# Tuning a nanobody against a GAF domain

The target is a GAF domain-containing protein from Gammaproteobacteria: MSFDITPSSTISGDSSAELATLLKQAEAVLSSETDYIANAANLSSLIFNAVEDLNWVGFYFLREDELVLGPFQGQLACTRINLGEGVCGKAFKGSESLLVNDVLNFDGHIACDAASRSEIVVPFYTQHYSGVLDVDSPEKDRFTPELLSFFEGVVSLYLQRL

The starting nanobody, numbered sequentially rather than by an antibody scheme: QVQLQESGGGLVQPGGSLRLSCIASGRILYHFIFGWFRQVPGKERTFVSGIGWMSPITYYVNSVKGRFTISRDRAKNTVYLQMNSLKPEDTAVYYCAAKDGIFQDEYWGQGTQVTVSS

The two are predicted to dock like this:
């Protein structure tokens, strides 16, 4: 019996096979390193260079009561984000990934980079390190449920090395 | 790997309600998608509803929209299907499933019978 989800519209560009290959590349990048900063830096670079039409990829880490900028690729970003504010803060506080097709329609959006139009945020929580992976595109509707699953897979692999 | 166990099926009158539970054990990854399928004897399993493990995105077949609600409680490793306003045509064996959509691994429970009849 096959698990088929029928009501999906797919943005062209990233196939399931290409994403699976990229996830294996991420696994390989992580295989020889255990430092959480080094791995976040390399994952940000891998994603930024392999996935088209992105303008920012990076991590924020929880420090006390706020998300603090970690490794990233792209233009300068907000250094601190309050929990519950912006896409990152809301994803973290809500304990769920967010896929935002148009950030101009997102209540409470924080415009750290005015070029960003769509965004995915994947939160993560461990005993030692918590935070988010944040991925931005200058195009509306750039992200699909399949891309969200890919980024969630990247976070899963990252957490295995922590 | 992942093991799934359904519960909550039974006999109910038309218009009634049931809540199905699916307890997952093993290594559950953030990108997994969980779903409910149902099967009437002599027919293929058909999709009912789906939900992401970390993602809040939900999916429903049109015939159950507004009547069924899928949810999950990650602390209990459990996925639920709340079934309201049940109709005789909802009678089936309901299966819980999980899918690694990137690597295409699928995991299935053994099913739970739901019977809607007077």
């Amino acid at each position: 019996m096959s698990f088929d989800i029928t009501p999906s519209s797919t943005i062209s560009g990233d196939s399931s096979a290409e994403l699976a290959t990229l996830l294996k590349q991420a696994e390989a990048v992580l295989s020889s390193e255990t430092d959480y900063i080094a791995n976040a830096a390399n994952l940000s670079s891998l994603i930024f260079n392999a996935v088209e039409d992105l303008n920012w990829v990076g991590f924020y880490f929880l420090r006390e009561d706020e998300l603090v900028l970690g490794p990233f690729q792209g233009q300068l970003a907000c250094t601190r984000i309050n929990l519950g504010e912006g896409v990152c803060g809301k994803a973290f506080k809500g304990s769920e990934s967010l896929l935002v097709n148009d950030v101009l329609n997102f209540d409470g959006h924080i415009a750290c980079d005015a070029a960003s139009r769509s965004e995915i945020v994947v939160p993560f929580y461990t005993q030692h390190y918590s935070g988010v992976l944040d991925v931005d595109s200058p195009e509306k509707d750039r992200f699909t449920p399949e891309l969200l699953s890919f980024f969630e897979g990247v976070v899963s692999l990252y957490l295995q090395r922590l | 790997q992942v093991q799934l166990q359904e519960s909550g099926g039974g006999l109910v009158q038309p218009g009634g309600s049931l809540r199905l539970s699916c307890i997952a054990s093993g290594r559950i990854l953030y990108h997994f998608i969980f779903g409910w399928f149902r099967q009437v004897p002599g027919k293929e399993r058909t999709f009912v509803s789906g939900i992401g493990w970390m993602s809040p995105i939900t999916y429903y077949v049109n015939s159950v929209k507004g009547r069924f609600t899928i949810s999950r409680d990650r602390a209990k490793n459990t996925v639920y299907l709340q079934m309201n306003s049940l109709k005789p045509e909802d009678t089936a064996v309901y299966y819980c499933a999980a899918k690694d959509g990137i690597f295409q691994d699928e995991y299935w429970g053994q099913g739970t019978q739901v019977t809607v009849s007077s």

All structures and binding effects here are computed, not measured.

## The three binding loops

Are Y30→I and M54→Y likely to make the binder stickier toward the target?

Prediction: No, likely less sticky. In CDR1, Y30 lies against target F124, E152, V155 and L159; in CDR2, M54 pairs backbones with target S97. The variant cannot be placed reliably, so the starting design remains our reference, the design each variant builds on.

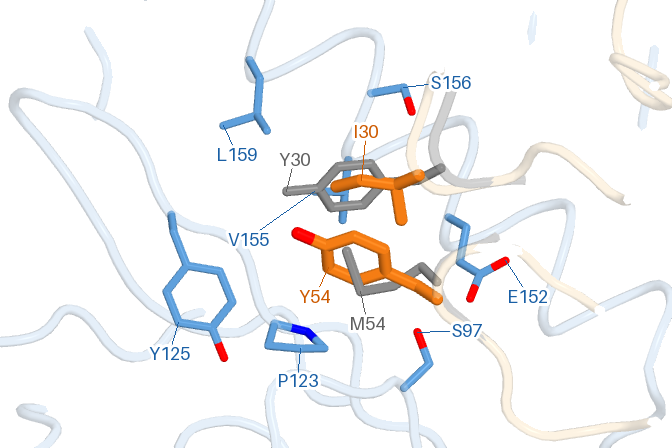
Y30→I and M54→Y near target S97, V155 and L159, with old side chains gray, new ones orange and target residues blue. Each close-up shows one of several predicted models, with close polar atoms joined by dashes; the text goes by what most predictions agree on, which may be fewer bonds.

Do Y30→H and P56→R strengthen or weaken the complex?

Prediction: They weaken it greatly. No dependable pose emerges. Histidine may be too polar for Y30's largely hydrophobic patch, but CDR2's P56, which rests on target E96, changes too.

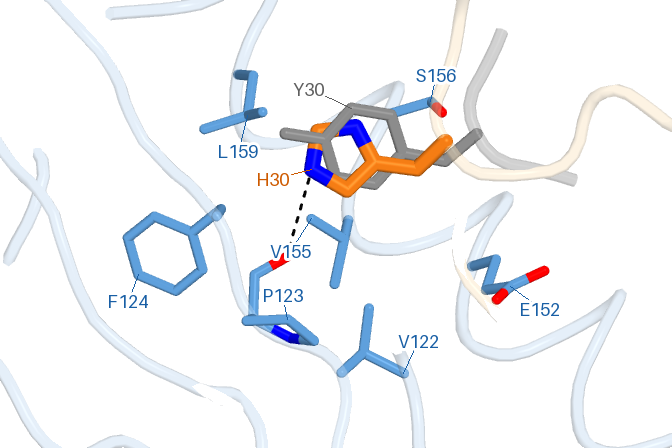
Y30→H beside target F124, V155 and L159.

Plainly, do H31→N and I102→V help or harm binding?

Prediction: They help. CDR1's N31 keeps histidine's contacts with target S149, E152 and G153. CDR3's V102 retains target A20, L23 and F150 and adds S149. Smaller side chains may let the loops settle differently: Y30 now reaches target V122, though CDR2 sheds some contacts. This becomes the reference.

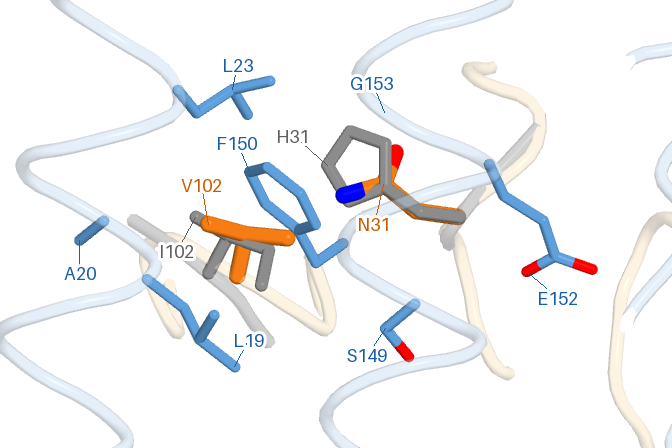
H31→N and I102→V among target A20, L23, S149 and E152.

Are G101→Y and F103→V likely to make the binder stickier?

Prediction: No, likely far less sticky. In CDR3, G101 grazes target S149, while F103 covers target A20, L23 and K24. Tyrosine could crowd the loop and valine could leave a gap, but the variant's placement is uncertain.

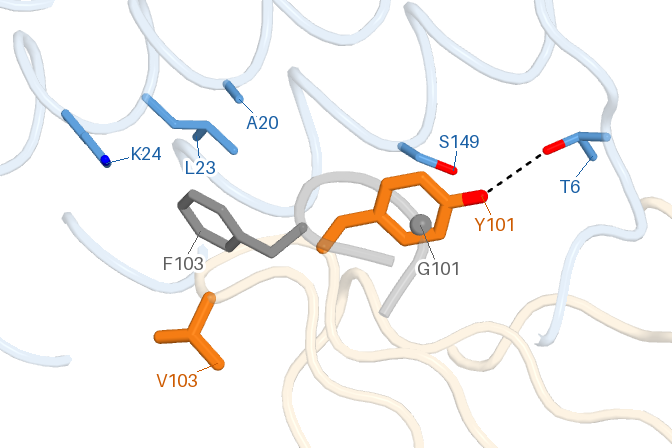
G101→Y and F103→V near target A20, L23, K24 and S149.

## CDR2 and the surface around target E96

Do S55→G and P56→I strengthen or weaken the complex?

Prediction: They weaken it sharply. Binder S55 only brushes target S97, L148 and E152, and P56 leans on target E96. Adding glycine while removing proline might loosen the loop, though there is no trustworthy pose to check.

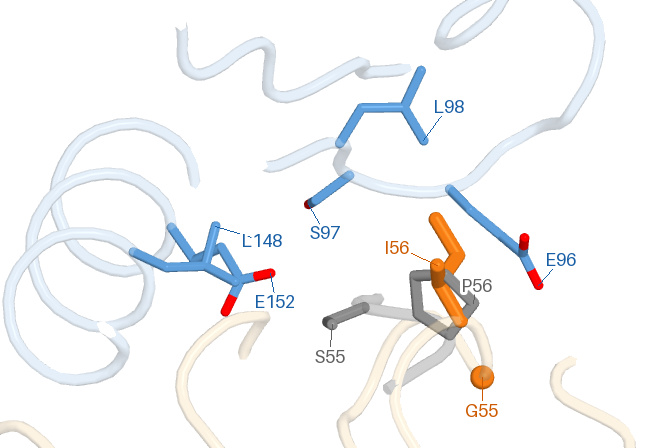
S55→G and P56→I laid onto the reference pose, near target E96, S97 and E152.

Do G50→S and P56→N help or harm binding?

Prediction: They help greatly. Where G50 hardly met target I5, serine contacts it and hydrogen-bonds to its backbone. N56 stays against target E96 and adds a hydrogen bond that proline cannot donate. Either new bond could contribute, and both substitutions enter the reference.

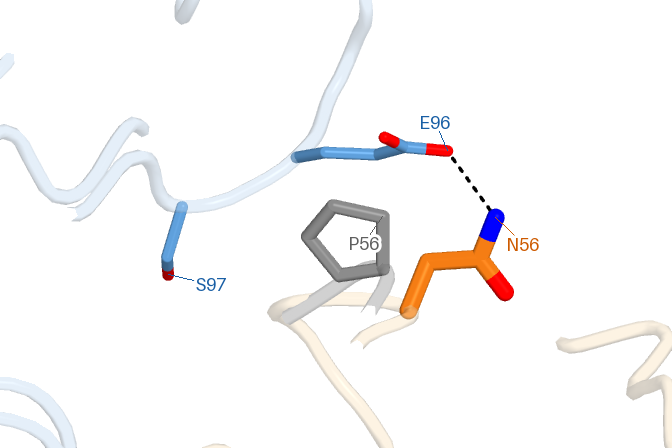
P56→N beside target E96 and S97.

Are M54→Y and S55→N likely to make the binder stickier?

Prediction: No, likely much less sticky. Binder M54 now touches target P123 while bonding to the target's S97 backbone, and S55 makes only glancing contact. Larger side chains may disturb that close approach, although no clear binding arrangement emerges.

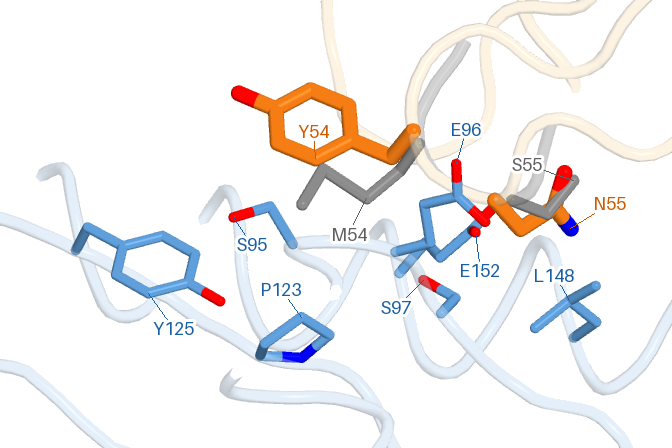
M54→Y and S55→N laid onto the reference pose, near target S97, P123 and E152.

Do S55→N and Y59→F strengthen or weaken the complex?

Prediction: They weaken it considerably. N55 gains contact with target L148 and a hydrogen bond to target E152. However, binder position 59, stripped of its hydroxyl, leaves target T6, and framework F47 and W108 lose target I5 and M1. The local gain may come at the expense of fit elsewhere.

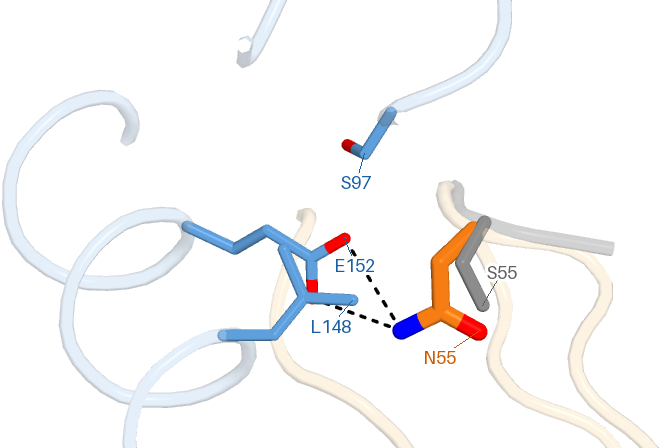
S55→N beside target S97, L148 and E152.

Put simply, do S50→G and N56→R help or harm binding?

Prediction: They harm it. R56 replaces the hydrogen bond to target E96 with a salt bridge, while G50 gives up the bond to target I5 and framework R74 loses its packing against target S95. Pairing opposite charges apparently does not offset these losses.

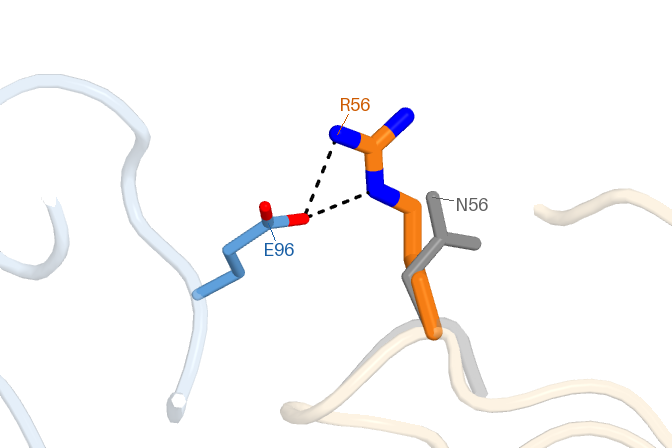
N56→R beside target E96.

Are M54→I and Y59→F likely to make the binder stickier?

Prediction: No, likely far less sticky. The reference's M54 meets target S97 and P123, and its Y59 meets target T6. Isoleucine branches near the backbone and might strain the S97 pairing, but without a credible pose that remains a guess.

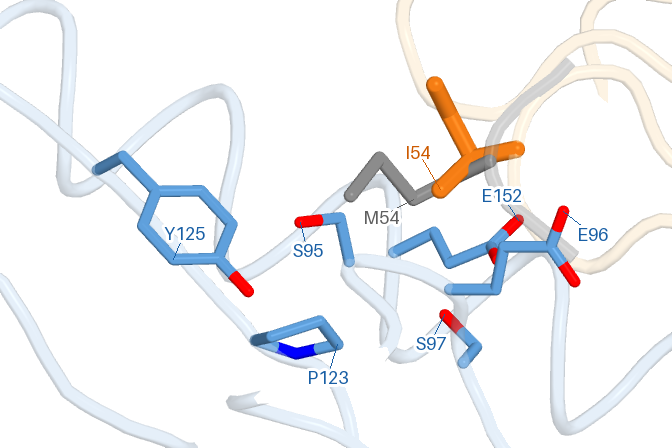
M54→I near target S97, P123 and Y125.

## The target's C-terminal helix and its surroundings

Do G52→R and Y59→A strengthen or weaken the complex?

Prediction: They strengthen it. CDR2's G52 had no lasting contact, whereas arginine stretches along target P145 and L148 and hydrogen-bonds to target S149. A59 lets go of target T6. Arginine's long stem and polar tip plausibly outweigh that loss, though neither substitution is tested alone. Both join the reference.

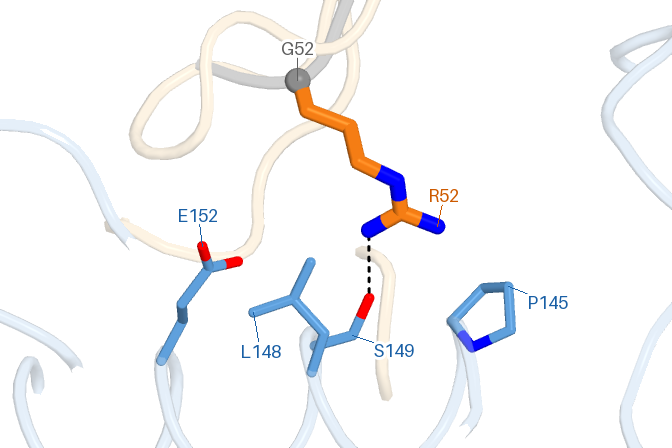
G52→R beside target P145, L148 and S149.

Do S50→R and R52→S help or harm binding?

Prediction: They harm it badly. S50 no longer holds target I5 steadily in this reference, and R50 restores that contact and its hydrogen bond. But S52 loses target P145, L148 and S149, and binder Y30, R45 and F103 also shed contacts. Where the arginine sits seems to matter, since overall charge is unchanged.

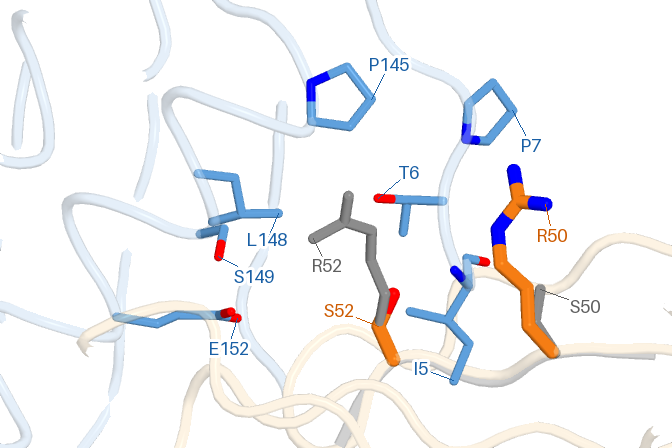
S50→R and R52→S near target I5, P145, L148 and S149.

Are Y30→H and R52→I likely to make the binder stickier?

Prediction: No, likely much less sticky. Histidine offers less nonpolar surface to Y30's patch around target V122 and F124, and isoleucine cannot reproduce R52's hydrogen bond to target S149. Both explanations are tentative because the variant's pose is unresolved.

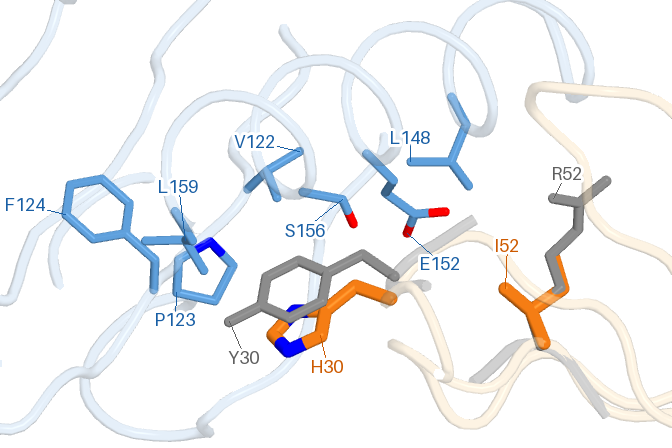
Y30→H and R52→I laid onto the reference pose, near target V122, F124 and L148.

Do N31→Y and K99→Q strengthen or weaken the complex?

Prediction: They weaken it severely. Y31 still meets target S149, E152 and G153, and CDR3's Q99 still meets target F3. The losses are next door: binder L29 leaves target S156, and Y30 loses both its backbone bond to S156 and its contact with target L159. The bulkier Y31 may displace CDR1.

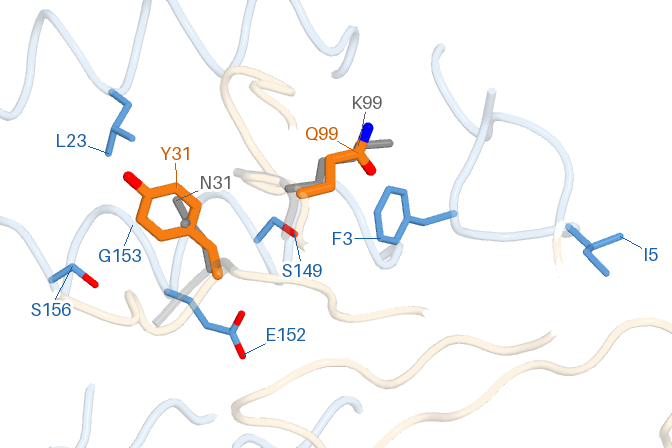
N31→Y and K99→Q near target F3, S149, G153 and S156.

Plainly, do R27→N and S55→D help or harm binding?

Prediction: They harm it greatly. CDR1's R27 only skims target Q160, while S55 now rests on target S97. Aspartate could be repelled by nearby target E96 and E152, though no reliable structure shows this.

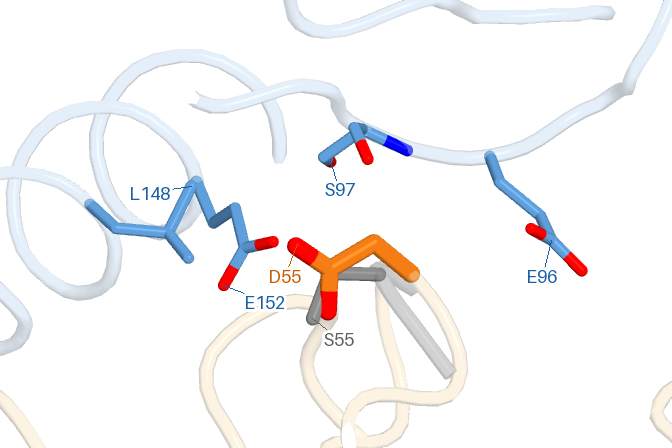
S55→D laid onto the reference pose, near target E96, S97 and E152.

Are Y30→R and S55→P likely to make the binder stickier?

Prediction: No, likely far less sticky. Arginine would bring charge into Y30's mostly nonpolar site, and proline could distort CDR2 beside target S97. The variant finds no convincing placement, so the cause stays open.

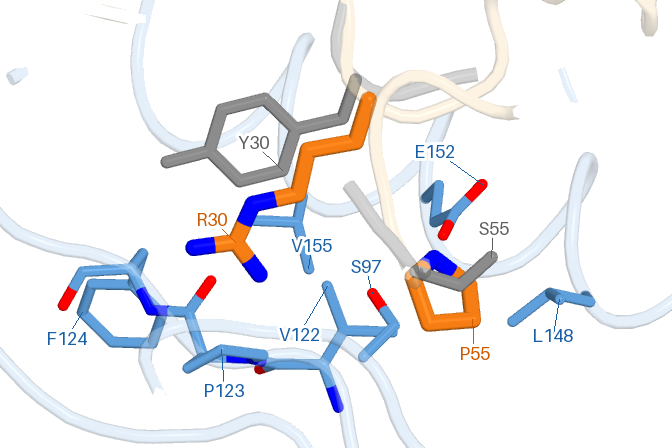
Y30→R and S55→P laid onto the reference pose, near target S97, F124 and V155.

## The whole interface

The best design carries H31→N, G50→S, G52→R, P56→N, Y59→A and I102→V. Its interface is modelled with confidence, and it is predicted to bind far better than the start.

Its sequence: QVQLQESGGGLVQPGGSLRLSCIASGRILYNFIFGWFRQVPGKERTFVSSIRWMSNITAYVNSVKGRFTISRDRAKNTVYLQMNSLKPEDTAVYYCAAKDGVFQDEYWGQGTQVTVSS

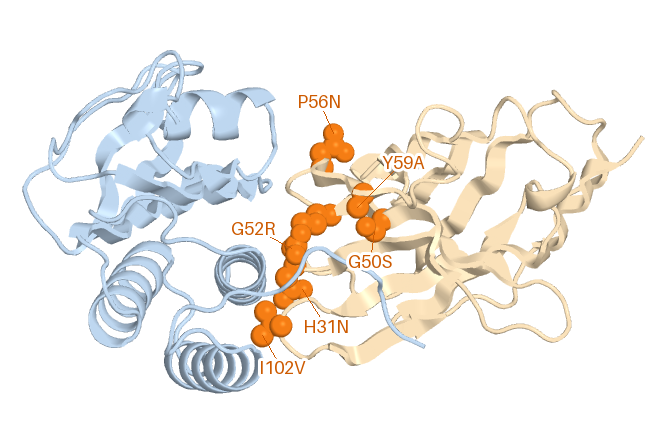
The final complex, with the target pale blue, the binder pale orange and changed side chains as orange spheres.

Along the target's helices, the predictions favor aromatic side chains at binder positions 30 and 103, compact ones at 31 and 102, and a long hydrogen-bonding arginine at 52. Near target E96 and S97, they favor flexible M54, small S55 and a neutral hydrogen-bond donor at 56, alongside framework R72's salt bridge to E96. Serine is the preferred choice at 50, though its contact does not persist, and 59 can do without a ring. Target F3 stays surrounded by binder I33, F37, A97, K99 and E106.

The predictions argue against replacing binder Y30, M54 or S55, adding bulk at 31 or 101, and shortening R52 or F103. Because every substitution comes paired with another, these preferences are inferences, best supported where different pairings agree, as at positions 30, 54 and 55.